The starting design was a 69-residue helical minibinder that laid its second and third helices against the strands and adjoining loops of a DUF2190 family protein from Vibrio. All structures here are models, and all effects on binding are estimates that have not been tested experimentally.

Target: MRKLYDGKSLTLKAPAGGVTKGKLIKFGDMVLLPAETAKQGEEFTGLFSGIYGDLAIDSGSTPQYAGEKAFLKDGTHELTTSATGNTHCGYFVTTDSEKALILQGLG

Starting design: MEEELEKIIEKMSPKTRRNADELIEEFLENGPKKSKEFLEILLQVAREGGDEELIEFLEKMVEIAKERS

Modelled complex:
């Protein structure tokens, strides 16, 4: 991941399976972006707002316009344009290869 | 009410206080209905992690969110 604009965060303990820096993680309907890798029970900084680039996007998804809703594809760390079965986590900044997200992780 | 929340905040370690300050700001920005949703999720996360100070704070915040929803 690459930080484009500073956002807000919480300090939490990593769940079972841990967290990986730059790989979006889902907690119910909440989505966080770990700023660091942590094993289960270790503290990590979870970002819930800001603008971040170099995030993974599902290969079948292509944002069609700036500001299009972004969802975390269920069971993955990948963004998708598809709402069905997935979790809203923000908006795509552009339609191009920047892979940038305006993160809105608290819903 | 707010007095009980202030007492909880006064007892917090600086680290937990930072989390609490962020969450109060989000509560004020989003209103009680929307905030109840993410506060309940965070309470479950805090309970799984055994973060006693954060648990106490979140339990009170969820109560406030329910009362004002």
């Amino acid at each position: 991941m690459r930080k484009l604009y500073d956002g807000k965060s919480l300090t939490l303990k990593a769940p079972a399976g841990g967290v990986t820096k730059g790989k979006l993680i889902k907690f119910g309907d909440m989505v966080l972006l770990p700023a660091e890798t942590a094993k289960q029970g270790e503290e990590f900084t979870g970002l819930f707002s800001g603008i971040y680039g170099d995030l993974a996007i599902d290969s079948g998804s292509t944002p069609q316009y700036a500001g299009e809703k972004a969802f975390l594809k269920d069971g993955t760390h990948e963004l998708t344009t598809s709402a069905t079965g997935n979790t809203h986590c923000g908006y795509f900044v552009t339609t191009d290869s920047e892979k940038a997200l305006i993160l809105q992780g608290l819903g | 009410m707010e007095e009980e929340l202030e007492k909880i905040i006064e007892k917090m370690s600086p680290k937990t206080r930072r989390n609490a300050d962020e969450l109060i700001e989000e509560f004020l920005e989003n209103g009680p209905k929307k905030s109840k949703e993410f506060l309940e999720i965070l309470l479950q996360v805090a309970r799984e992690g055994g973060d006693e100070e954060l648990i106490e704070f979140l339990e009170k915040m969820v109560e406030i969110a329910k009362e004002r929803s």

On binder helix 2, K15 formed a salt bridge with target E43, while R18 and N19 hydrogen-bonded to target S9 and the backbone of T11, respectively. Binder E25, E26 and E29 paired with target K8. From helix 3, F38 rested on target L106, and I41, L42 and V45 covered a largely hydrophobic patch around target L10, L12, F27 and M30.

The first variant, F27Y/K34R/E48A, was a much poorer predicted binder and could not be placed reliably. Of these binder residues, only K34 had held a steady contact, a hydrogen bond to the backbone of target G107. The bulkier arginine may have fitted badly there, but the substitutions were not separated.

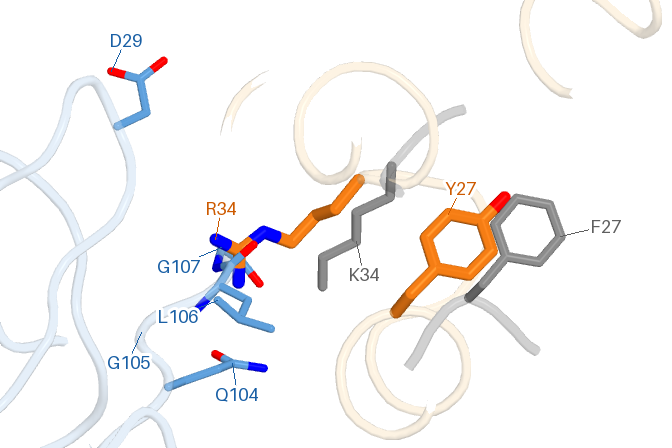
Binder K34R and F27Y near target D29 and Q104–G107, overlaid on the parent's pose, with old side chains gray, new ones orange and target residues blue. These views use one predicted model apiece and draw its polar contacts as dashes; the text goes by what most predictions agree on, which may be fewer bonds.

With I41N/Q44E/V45F, predicted affinity was higher, and this became the parent. V45 had reached only target F27, whereas phenylalanine spread across target L12, P15, I25, F27, M30, L32 and F44. Binder E44 and E48 also settled against target F27. Filling this hydrophobic hollow probably outweighed the looser packing of N41 and the loss of K34's hydrogen bond.

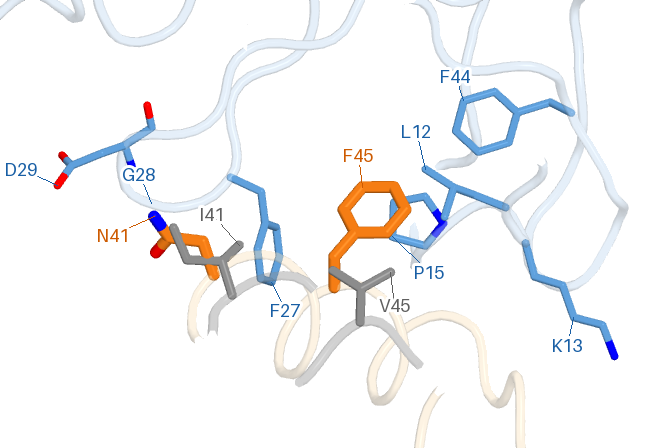
Binder V45F and I41N beside target L12, P15, F27 and D29.

N19Y/E26F/D51Y had a strongly negative predicted effect, leaving no dependable binding mode. In the parent, N19 bonded to the backbone of target T11, E26 paired with target K8, and loop residue D51 lay against target K13. Aromatic rings may have both disrupted these polar pairings and crowded the surface.

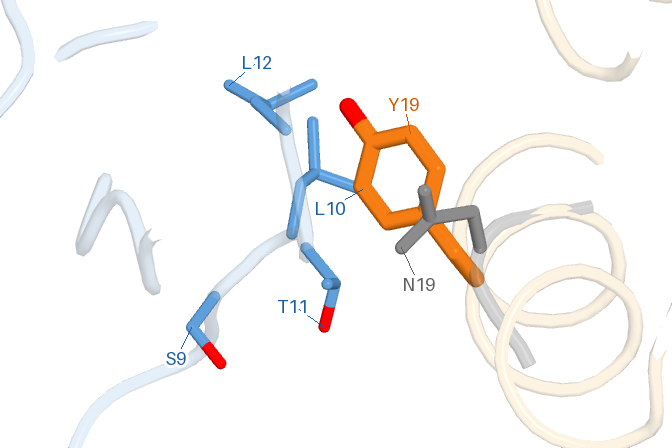
Binder N19Y beside target S9–L12, overlaid on the parent's pose.

The modelled interface also deteriorated sharply with R18Q/L23F/D51E, whose position on the target was uncertain. R18 had hydrogen-bonded to target S9, L23 had touched target L10, and D51 had met target K13. Glutamine's shorter reach or phenylalanine's bulk could have been responsible.

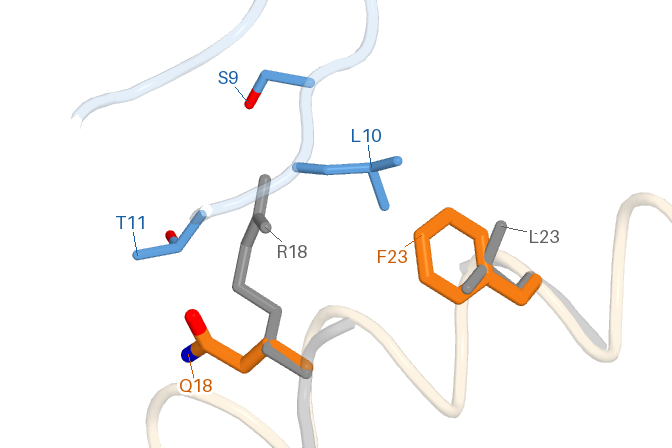
Binder R18Q and L23F near target S9, L10 and T11, overlaid on the parent's pose.

K15T/R17K gave a better predicted binder and was carried forward. Binder position 15 traded its salt bridge with target E43 for packing on target T11, while position 17 had no steady contact before or after. A compact threonine may suit this strand better than a flexible lysine, since exposed salt bridges often contribute little.

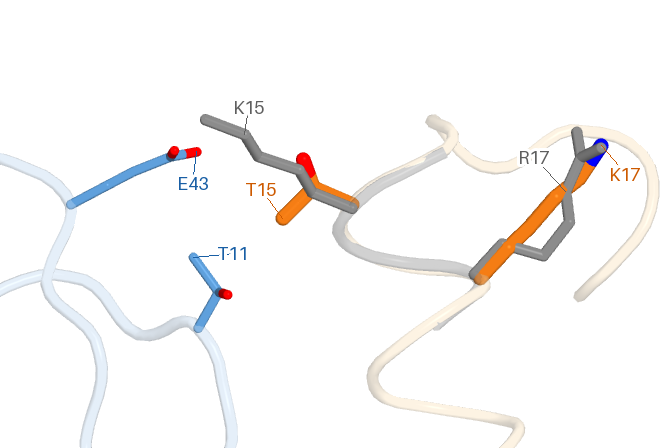
Binder K15T and R17K with target T11 and E43.

Predicted affinity was far lower for E22L/L23F/E44Q. E22 had lain against target K8, L10 and F48, but leucine kept only L10. Binder residue 23 moved from target L10 to M30, and residue 44 left target F27. Although binder E48 gained contacts, R18 lost its bond to target S9, suggesting that helix 2 sat less well.

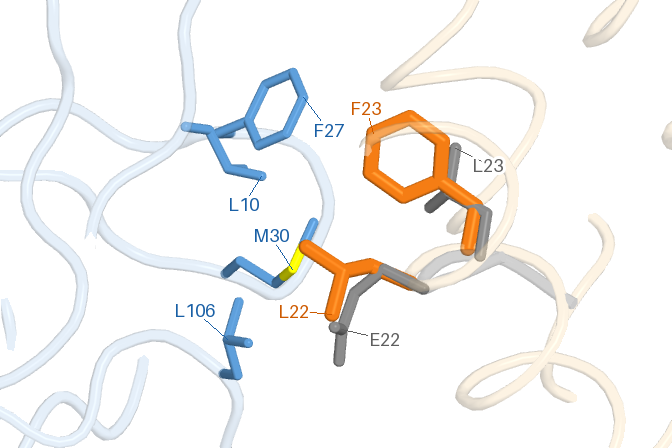
Binder E22L and L23F near target L10, M30 and L106, with the parent overlaid on the variant's pose.

F38M/E44I/E48I was likewise a far poorer predicted binder, with no trustworthy placement. F38 had covered target L106, and both glutamates had rested on target F27. Flexible methionine and branched isoleucine may not have reproduced that packing, despite being hydrophobic.

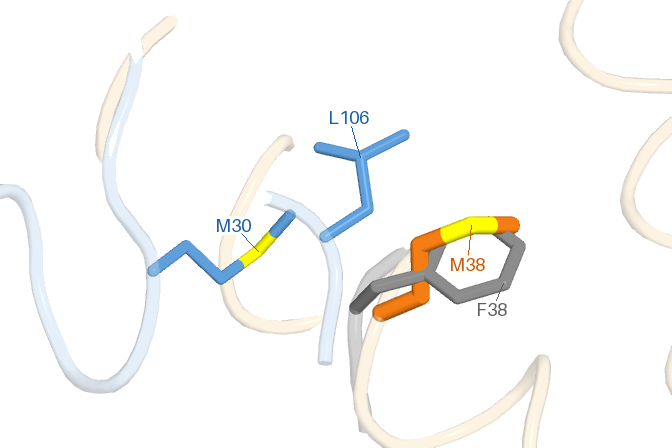
Binder F38M beside target M30 and L106.

For N19L/K34Y/N41Y, the predicted effect was heavily negative. The binder moved to another surface, with L19 on target L4, Y5 and I51, Y34 on target A66, and Y41 on target Y91, I102 and Q104. Leucine cannot make the side-chain hydrogen bond that N19 had made to target T11, which may have helped release the original pose.

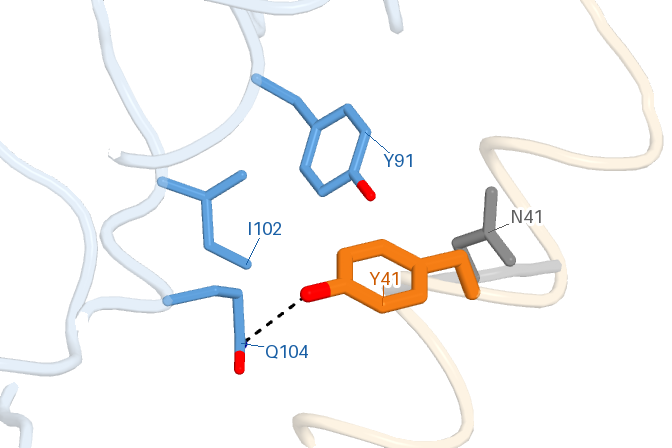
Binder N41Y with target Y91, I102 and Q104, with the parent overlaid on the variant's pose.

R18H/E22D/D51E made predicted affinity much lower, and no convincing complex emerged. R18 had bonded to target S9, E22 had spanned target K8, L10 and F48, and D51 had touched target K13. Both acidic substitutions preserved charge, so side-chain length and shape may have mattered.

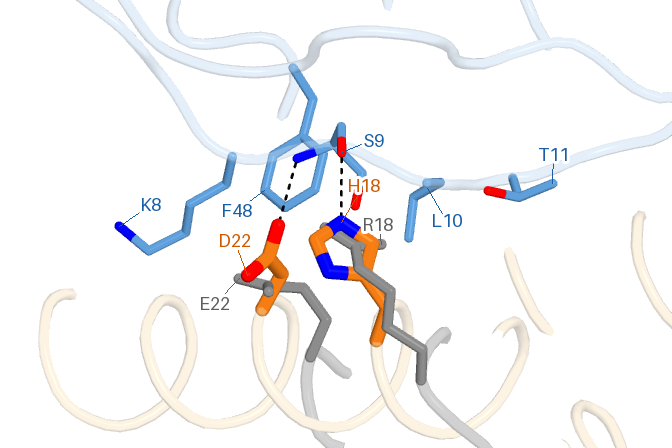
Binder E22D and R18H near target K8–T11 and F48.

With R18T/E44D/D51Y, the modelled interface deteriorated badly. The shorter T18 and D44 no longer held target S9 and F27, and Y51 met target L12 instead of K13. The pose shifted, taking binder E22 and L42 off target L10 and binder F45 off target P15, which probably weakened the central packing.

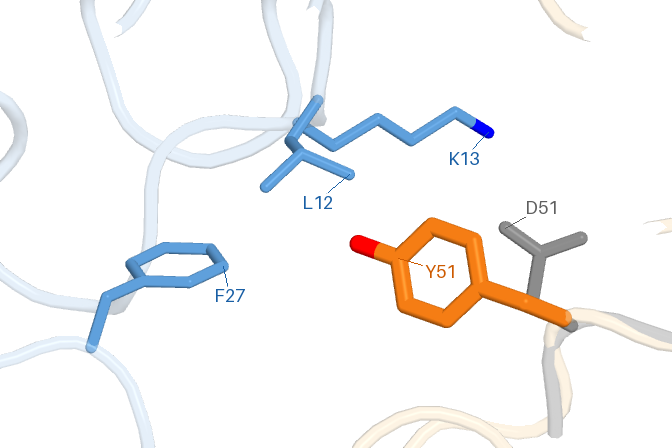
Binder D51Y near target L12, K13 and F27, with the parent overlaid on the variant's pose.

The predicted effect of E22V/K36L/E52P was positive, making it the new parent. V22 gave up the glutamate's contact with target K8 but kept target L10 and F48, plausibly a good setting for a small nonpolar side chain. Binder positions 36 and 52 stayed out of steady contact, though they could have contributed through the fold.

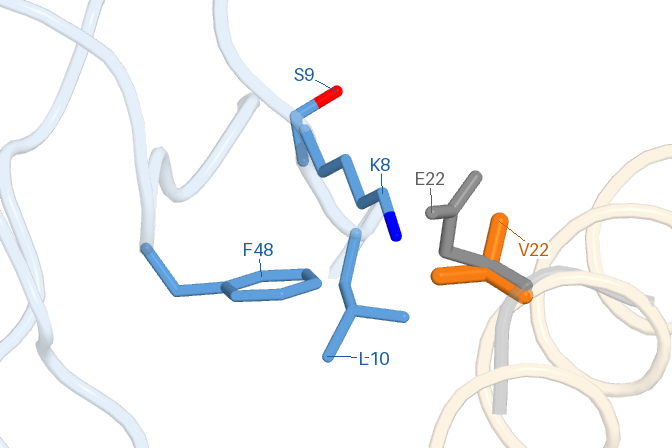
Binder E22V beside target K8, L10 and F48.

V22Y/F38V/F45I produced a much poorer predicted binder that lacked a reliable pose. It put a large ring where V22 had fitted against target L10 and F48, and removed the rings covering target L106 and the hollow around target F27. Crowding in one place and gaps in the others were plausible causes.

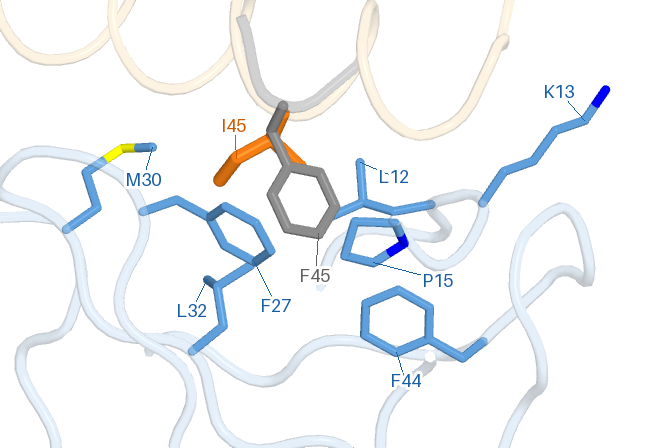
Binder F45I among target L12, P15, F27, M30, L32 and F44.

E26L/F27Y/I55A left predicted affinity essentially unchanged, and the parent was retained. L26 kept the packing on target F48 without the salt bridge to target K8, and R18 lost its hydrogen bond to target S9. Binder positions 27 and 55 had no steady contacts. Neither lost interaction appeared essential in this background.

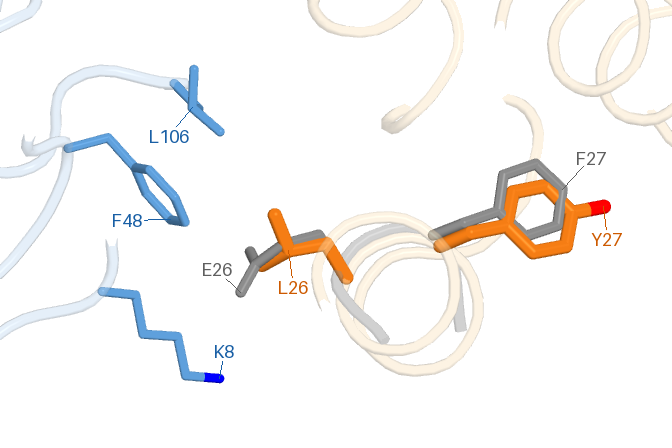
Binder E26L and F27Y with target K8, F48 and L106.

The modelled interface improved with E37N/E40K/E48A, which took over as parent. A48 stayed on target F27 but gave up the glutamate's contact with target P15, N37 just grazed target D29, and position 40 remained out of contact. Removing negative charge near target D29 and the hydrophobic patch may have helped, but the contacts alone do not explain the gain. E48A had also appeared in the first variant, so its value may depend on its neighbours.

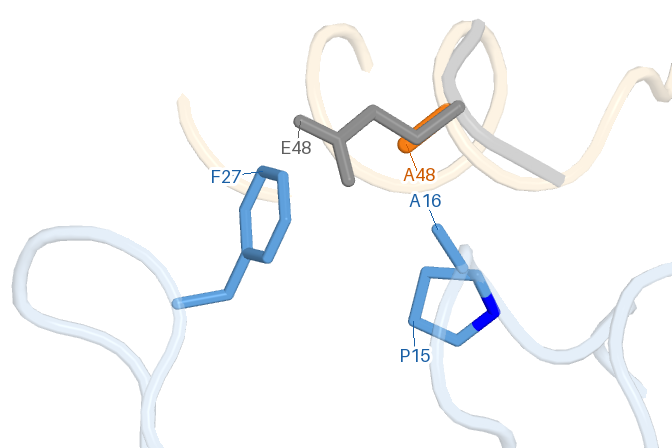
Binder E48A beside target P15, A16 and F27.

V22F/N41H/L42V brought far lower predicted affinity. F22 added target K8 and L106 to the valine's contacts, and H41 reached beyond target M30 to hydrogen-bond with the backbone of target D29. However, V42 lost target M30 and binder E26 lost target F48. The new contacts apparently did not make up for the disturbed packing.

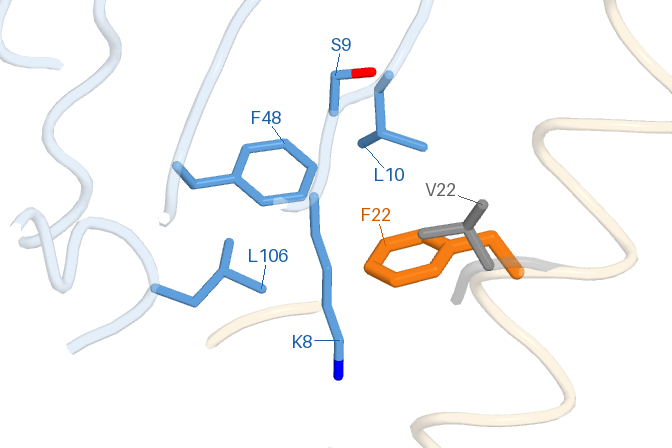
Binder V22F among target K8, L10, F48 and L106.

R18I/E26H/L54Y had a large negative predicted effect, and its placement was unresolved. R18 had only brushed target S9–T11, and L54 had scarcely reached target L12, while E26 had engaged target K8 and F48. Since leucine had been tolerated at position 26, losing that salt bridge seemed an insufficient explanation, and poor fit of the new side chains was possible.

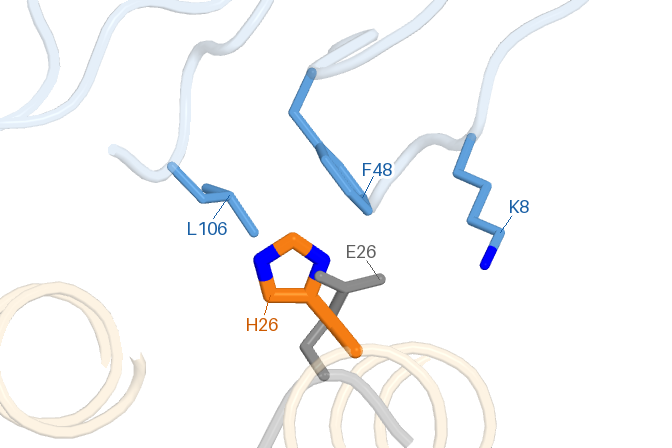
Binder E26H near target K8, F48 and L106.

The best design carried K15T/R17K/E22V/K36L/E37N/E40K/I41N/Q44E/V45F/E48A/E52P. It was a far better predicted binder than the start, with a confidently modelled interface.

Final design: MEEELEKIIEKMSPTTKRNADVLIEEFLENGPKKSLNFLKNLLEFARAGGDPELIEFLEKMVEIAKERS

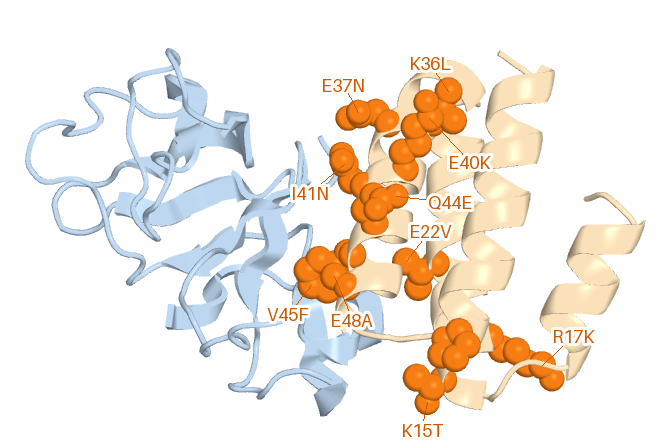
The final complex, with the target pale blue, the binder pale orange and side chains that differ from the start as orange spheres.

Overall, the predictions favored an aromatic anchor at binder position 45, filling the hollow around target L12, F27, M30 and F44. Binder L23 and L42 supported it on target L10, and F38 covered target L106. Compact residues suited the surrounding positions: T15 on target T11, V22 on target L10 and F48, N41 on target M30, and A48 on target F27 beside binder E44. The preferred polar contacts were N19 to the backbone of target T11, D51 beside target K13, and E26 and E29 facing target K8, although the charge at position 26 appeared dispensable.

The models argued against rings at binder positions 19, 22, 23 and 41, against shrinking residues 38, 42 and 45, and against replacing R18 or D51. Because substitutions always came in groups, these preferences are inferences from combinations.